# Side-chain swaps in a minibinder for a CBS-domain protein

The surface this binder covers runs from a helical patch of aromatic and aliphatic side chains, across a proline-rich loop, to a lysine-bearing helix. It belongs to a signal transduction protein with CBS domains from Candidatus Thermoplasmatota. All structures and outcomes here come from computation, and none from experiment.

Target sequence: MKKVRDIRNLITPNASVVYENASLSKIAEEMIKDPKTTAVYVIDENKKLKGVIPLDELIQYIYYEYIPQDYIMYHFPLVLSNDATAQDIMLPPVYVKDTDTITDAFKKMFKNRMKEVPVVDEDMHVIGDLNMLELIMAWLSSVKNAD

Starting binder, 76 residues: HSEAQLRDIRRKAGLLRLWYDRNVTALYARRRRERERNEAAGGDPDEAAAIQEEFEISLAHYEEAYARLLKKILAQ

The binder's first helix lays W19 against target H75, F76 and P77. Its second follows the target's M90–P93 loop, with salt bridges to target lysines at one end and target D88 at the other. Each variant swaps binder residues in the incumbent, the best design so far, and is compared with it.

## I57→T

Q: What does I57→T do in the second helix?

A: Predicted binding is unchanged, so the starting design remains the incumbent. Threonine touches target P93 as isoleucine does, suggesting that a smaller, more polar branched side chain suffices.

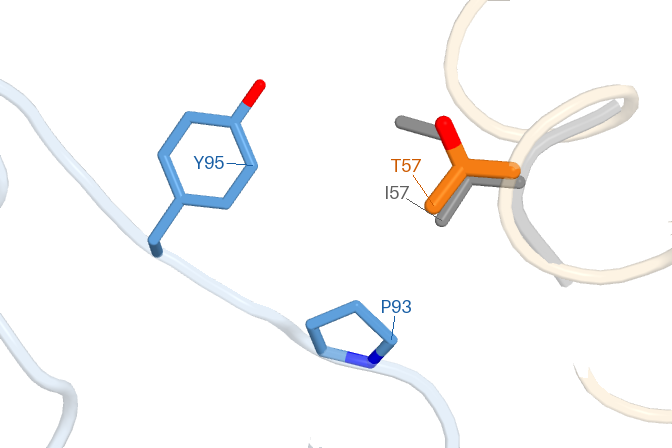
I57→T near target P93 and Y95, with the old side chain gray, the new one orange and target residues blue. Dashes in these pictures mark polar contacts in a single prediction; some don't hold up in repeat predictions, and the text doesn't count them.

## W19→T/R68→N

Q: How does W19→T/R68→N fare, with a swap in each helix?

A: Predicted affinity falls steeply, and the binder cannot be placed reliably. The pair removes both the broad ring covering target H75, F76 and P77 and the arginine reaching target Q87 and D88. Either removal could be responsible.

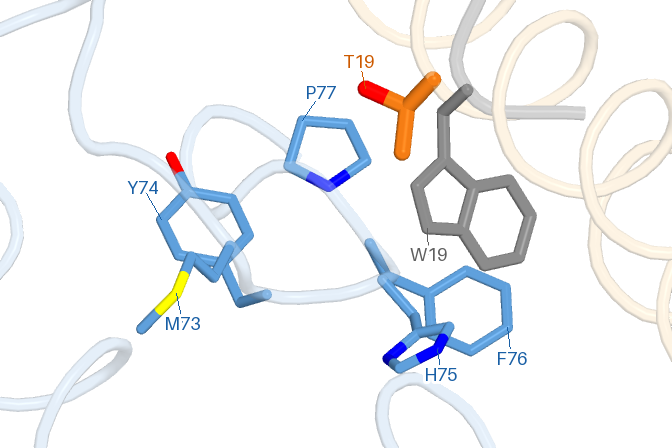
W19→T beside target residues M73 through P77.

## I57→Y/Y62→R

Q: What follows from I57→Y/Y62→R?

A: A large predicted loss follows, with no dependable model of the complex. In the incumbent, these positions rest against target P93 and P92. Added bulk at 57 or charge at 62 might disturb that fit.

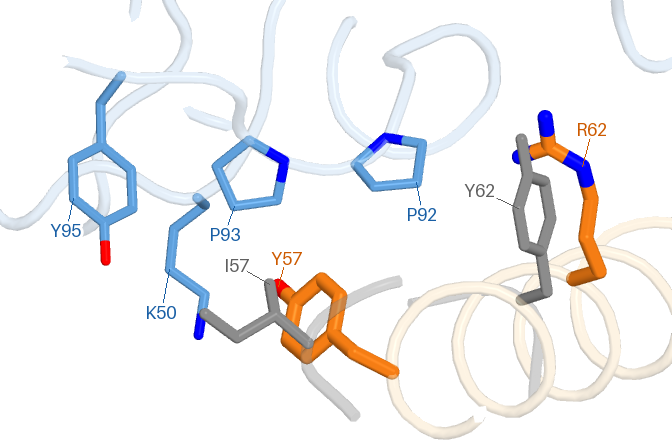
I57→Y/Y62→R with target K50, P92, P93 and Y95.

## Y62→R

Q: And Y62→R alone?

A: Predicted binding is again greatly reduced, so this swap could account for the previous result. Arginine still reaches target P92, but aromatic faces stack well on proline rings, and a flexible, charged chain is probably a poor substitute.

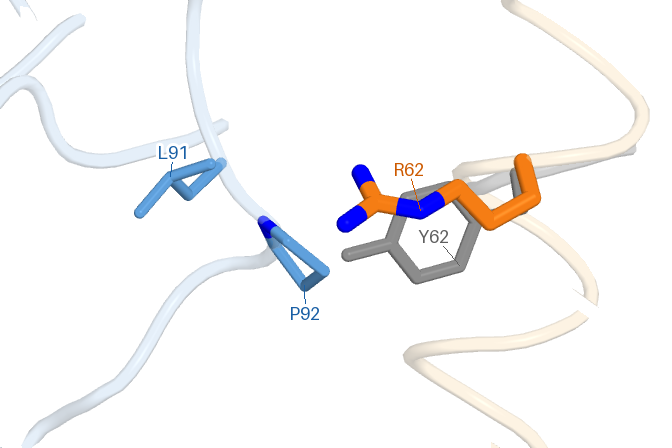
Y62→R beside target L91 and P92.

## E54→D/I57→L

Q: What comes of the conservative pair E54→D/I57→L?

A: Predicted affinity falls. The shorter aspartate keeps the salt bridge to target K111 but loses the one to K108. Leucine still meets target P93, while binder W19 loses touch with target H75. Reduced reach at 54 is a plausible cause, though not isolated.

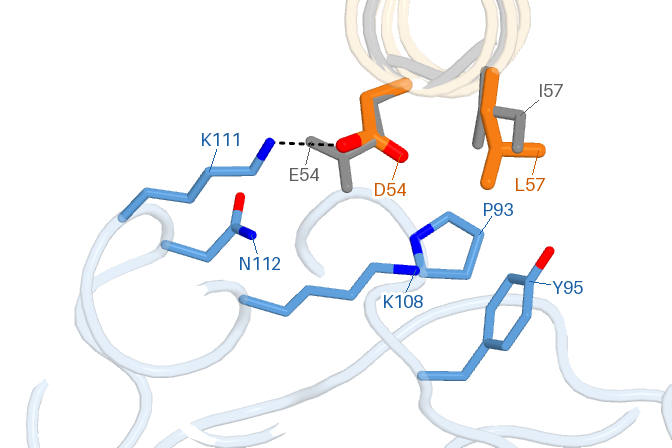
E54→D/I57→L with target P93, Y95, K108, K111 and N112.

## L16→M/E54→Y

Q: Where does L16→M/E54→Y leave the design?

A: Predicted binding is reduced. Methionine finds target P77, where leucine has no steady partner. Tyrosine hydrogen-bonds to target N112 but gives up the bridges to K108 and K111. Although binder E47 picks up K111, the new contacts apparently fail to compensate.

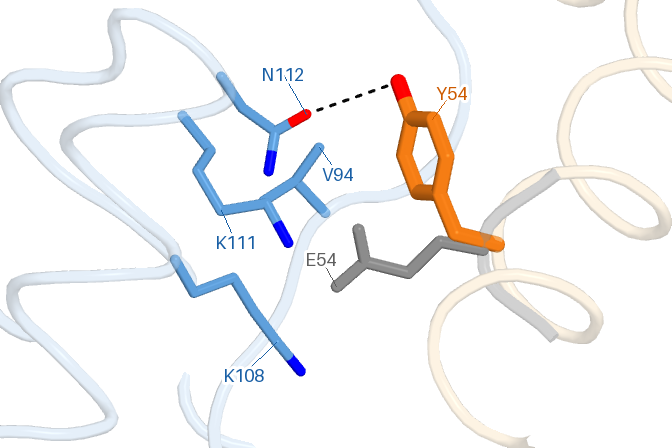
E54→Y among target V94, K108, K111 and N112.

## L16→K/S58→A

Q: How does L16→K/S58→A compare?

A: It brings a predicted loss. Lysine reaches target L78, alanine keeps serine's contact with target P92, and binder K12 leaves target V79. Charge beside a greasy patch may be unwelcome, but the contacts do not settle the cause.

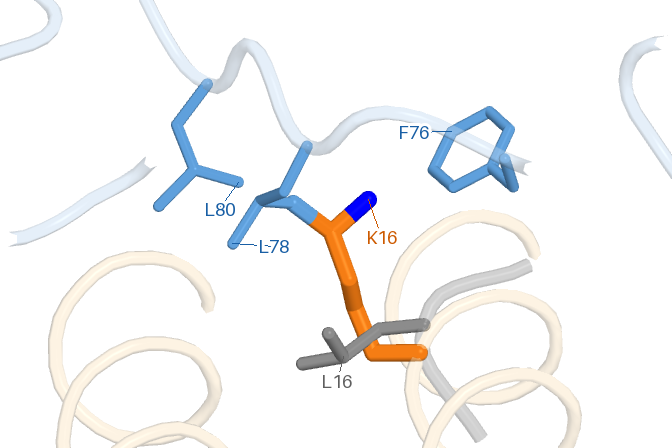
L16→K near target F76, L78 and L80.

## H61→F/L69→Y

Q: What happens with H61→F/L69→Y?

A: Predicted binding is improved, and this variant becomes the incumbent. Phenylalanine gives up histidine's hydrogen bond to the target M90 backbone but still covers M90, L91 and P92, a nonpolar stretch that should suit it. Tyrosine keeps leucine's contacts with target P77 and D88 and adds a hydrogen bond to the D88 backbone. The pair gains even though binder R68 loses its bridge to target D88 and binder R22 leaves target Y74.

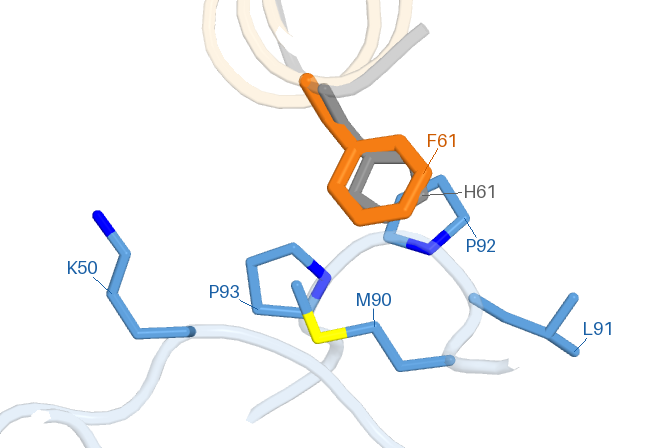
H61→F with target K50 and M90 through P93.

## A13→K/L18→Q

Q: What is the effect of A13→K/L18→Q in the first helix?

A: Predicted affinity holds level, and the incumbent stays. Position 13 has no steady partner either way, while 18 trades contact with target Y74 for a glancing one with M73. Both positions appear peripheral.

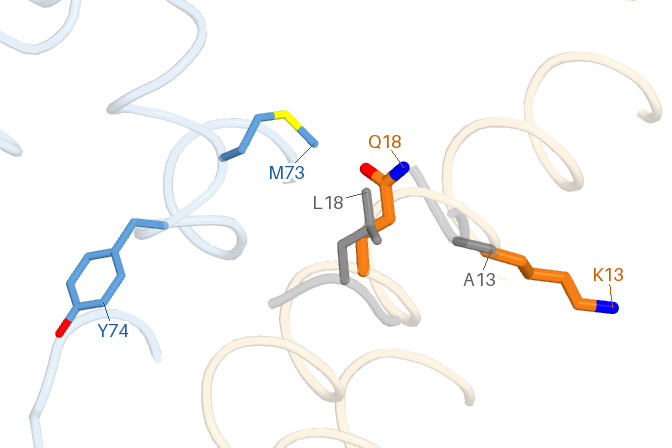
A13→K/L18→Q near target M73 and Y74.

## F61→Y/Y69→W

Q: What about exchanging aromatics, with F61→Y/Y69→W?

A: Predicted binding is reduced. Tyrosine at 61 keeps the loop contacts and restores the hydrogen bond to the target M90 backbone. Tryptophan reaches target L80 but loses P77 and the bond to the D88 backbone. Either ring may fit less well, and regaining a hydrogen bond guarantees nothing.

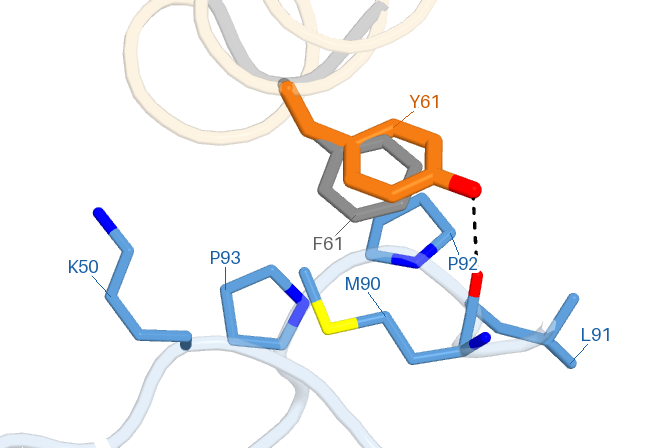
F61→Y against target M90 through P93, with K50.

## F61→M/K72→S

Q: How does the second helix respond to F61→M/K72→S?

A: The predicted loss is large, and the binder's placement becomes uncertain. Methionine offers no flat ring to the target's M90–P92 stretch, and serine cannot replace lysine's salt bridge to target D88. Their effects cannot be separated.

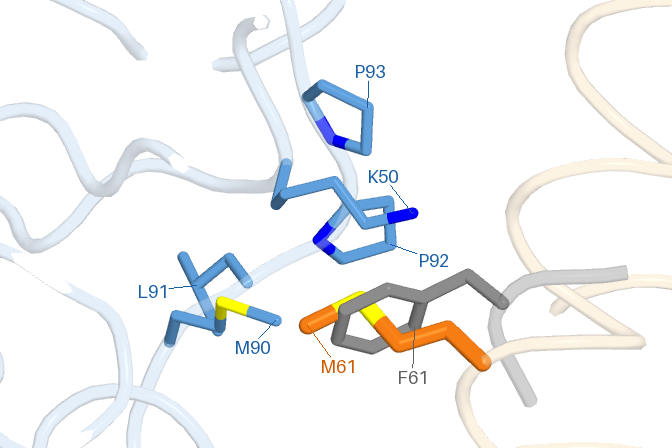
F61→M with target K50 and M90 through P93.

## E34→D/F61→L

Q: What does E34→D/F61→L bring?

A: Predicted affinity drops sharply, again without a trustworthy complex. Binder K72 is intact this time, which casts suspicion on losing the ring at 61. However, shortening E34 may also break its bridge to target K111.

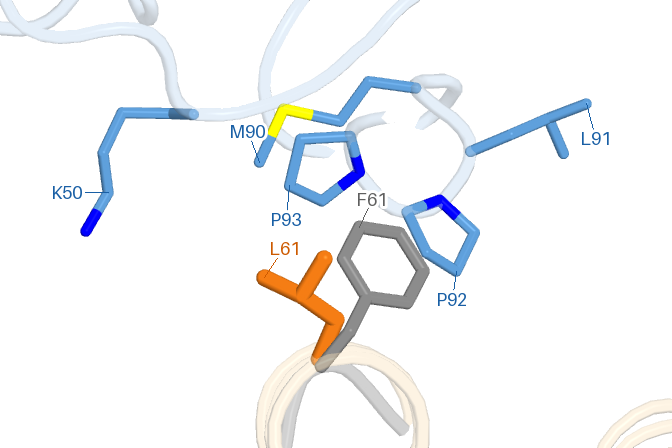
F61→L alongside target K50 and M90 through P93.

## L15→W/R68→L

Q: How does L15→W/R68→L turn out?

A: Predicted binding is reduced. Tryptophan meets target M73 just as leucine does. At 68, leucine still touches target Q87 but cannot hydrogen-bond to its backbone, a possible reason for the loss.

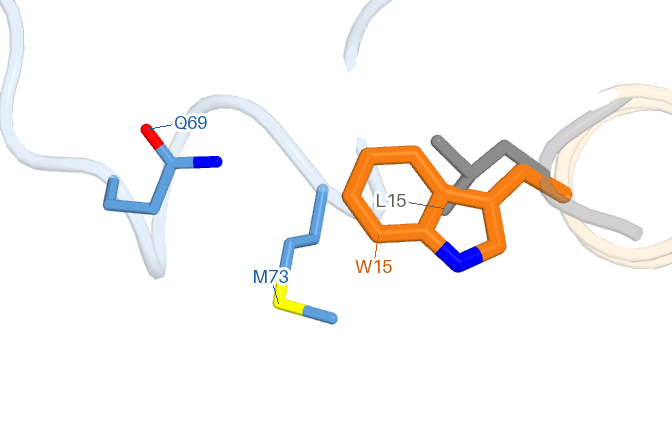
L15→W near target Q69 and M73.

## R22→H/Y69→L

Q: What results from R22→H/Y69→L?

A: Predicted binding is essentially unchanged, so the incumbent keeps R22 and Y69. Histidine touches target Y74 but lacks arginine's hydrogen bonds to Y74 and H75. Leucine retains target P77 and loses D88, which binder R68 bridges again. This hints that F61 matters more than Y69 in their joint gain, though the swap at 22 clouds the comparison.

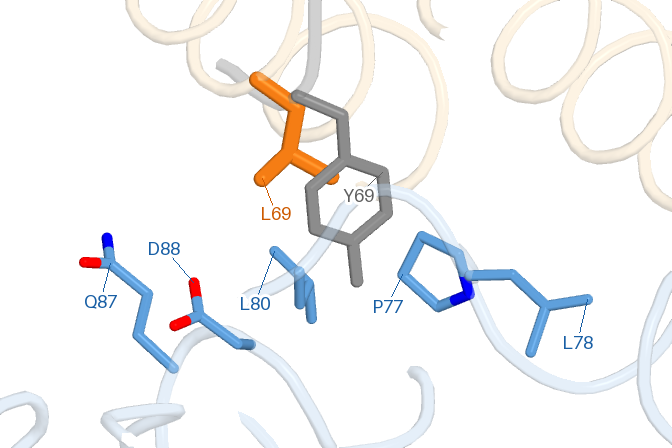
Y69→L with target P77, L78, L80, Q87 and D88.

## A65→Q

Q: What does A65→Q do by itself?

A: Predicted affinity rises, making this the new incumbent. Alanine has no steady partner, whereas glutamine is long enough to hydrogen-bond to the target Q87 backbone. Binder F61 also gains target P93, and binder R68 regains its bridge to target D88, suggesting that the helix sits more snugly.

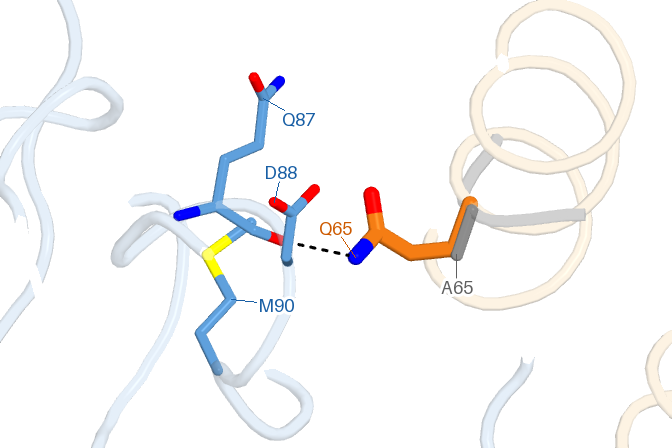
A65→Q beside target Q87, D88 and M90.

## S58→F/R68→H

Q: What follows from S58→F/R68→H?

A: The result is a predicted gain, and both swaps enter the incumbent. Serine only grazes target P92, while phenylalanine spreads across P92, V94 and N112, probably filling unused space. Histidine stays against target Q87 without the backbone bond and replaces the D88 salt bridge with a hydrogen bond. Elsewhere, binder E53 bonds to target Y95 and binder E54 loses target K108. Neither swap can take sole credit.

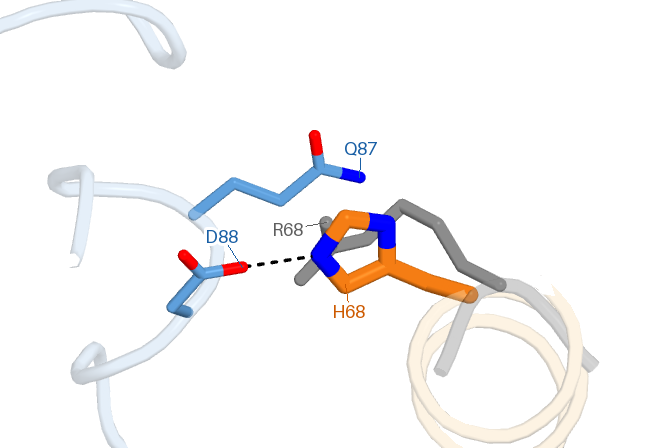
R68→H beside target Q87 and D88.

## F58→W/E64→A

Q: How does F58→W/E64→A compare?

A: Predicted binding is unchanged, and the incumbent stands. Tryptophan keeps phenylalanine's contacts and adds a hydrogen bond to the target P93 backbone, while alanine gives up the salt bridge to target K50. The effects may cancel, or both may be small.

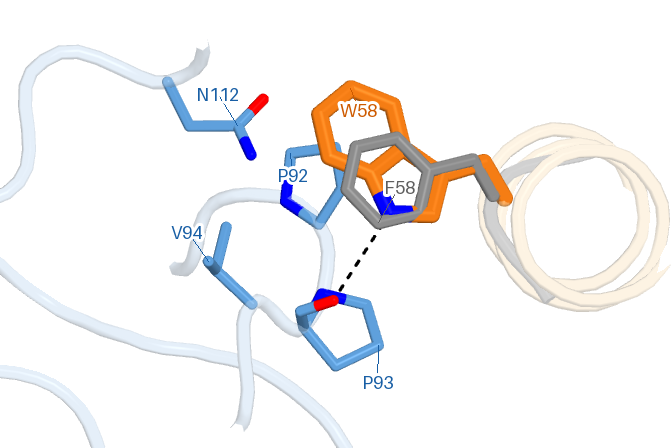
F58→W among target P92, P93, V94 and N112.

## F61→I/K72→N

Q: What happens with F61→I/K72→N?

A: Predicted binding is greatly reduced, and no reliable placement emerges. The pair removes the ring covering target M90 through P93 and the charge paired with target D88. Every non-aromatic replacement for F61 accompanies a large predicted loss, though always with another swap.

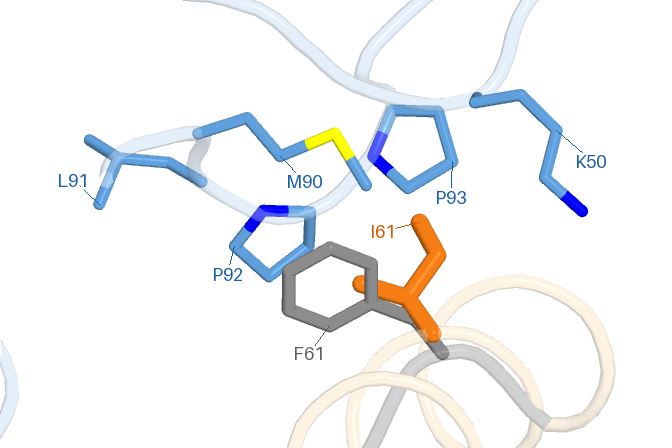
F61→I with target K50 and M90 through P93, the variant laid onto the earlier design's pose.

## What this target wants from a binder

The best design carries S58→F/H61→F/A65→Q/R68→H/L69→Y. Its predicted binding is greatly improved over the start, and its interface is modelled with confidence.

Final binder: HSEAQLRDIRRKAGLLRLWYDRNVTALYARRRRERERNEAAGGDPDEAAAIQEEFEIFLAFYEEQYAHYLKKILAQ

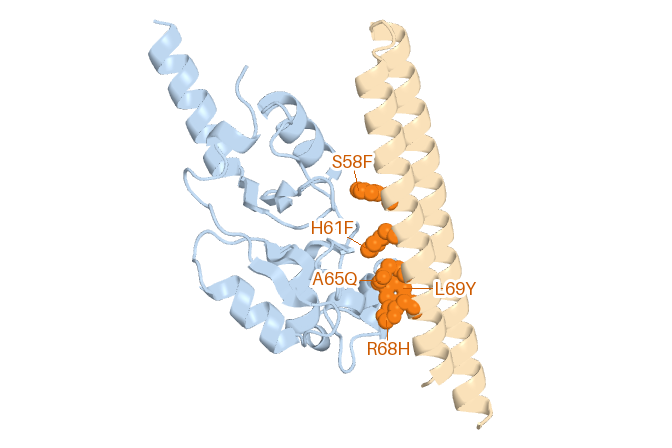
The whole final complex, with the target pale blue, the binder pale orange and side chains that differ from the start as orange spheres.

The predictions favor aromatic rings along the target's proline-rich loop: phenylalanine or tryptophan at binder position 58, phenylalanine at 61 and tyrosine at 62. Around target Q87 and D88 they favor polar partners, namely glutamine at 65, histidine or arginine at 68 and lysine at 72. Binder L15, L16, W19, Y69 and I73 cover the nonpolar patch around target F76, while binder E34 and E54 pair with target K111. Binder positions 13 and 18 appear tolerant, and 57 accepts threonine.

The clearest thing to avoid is arginine at 62. On the less certain evidence of paired swaps, the predictions also disfavor aliphatic side chains at 61, shortening or replacing those glutamates, and trading W19 or K72 for small polar residues.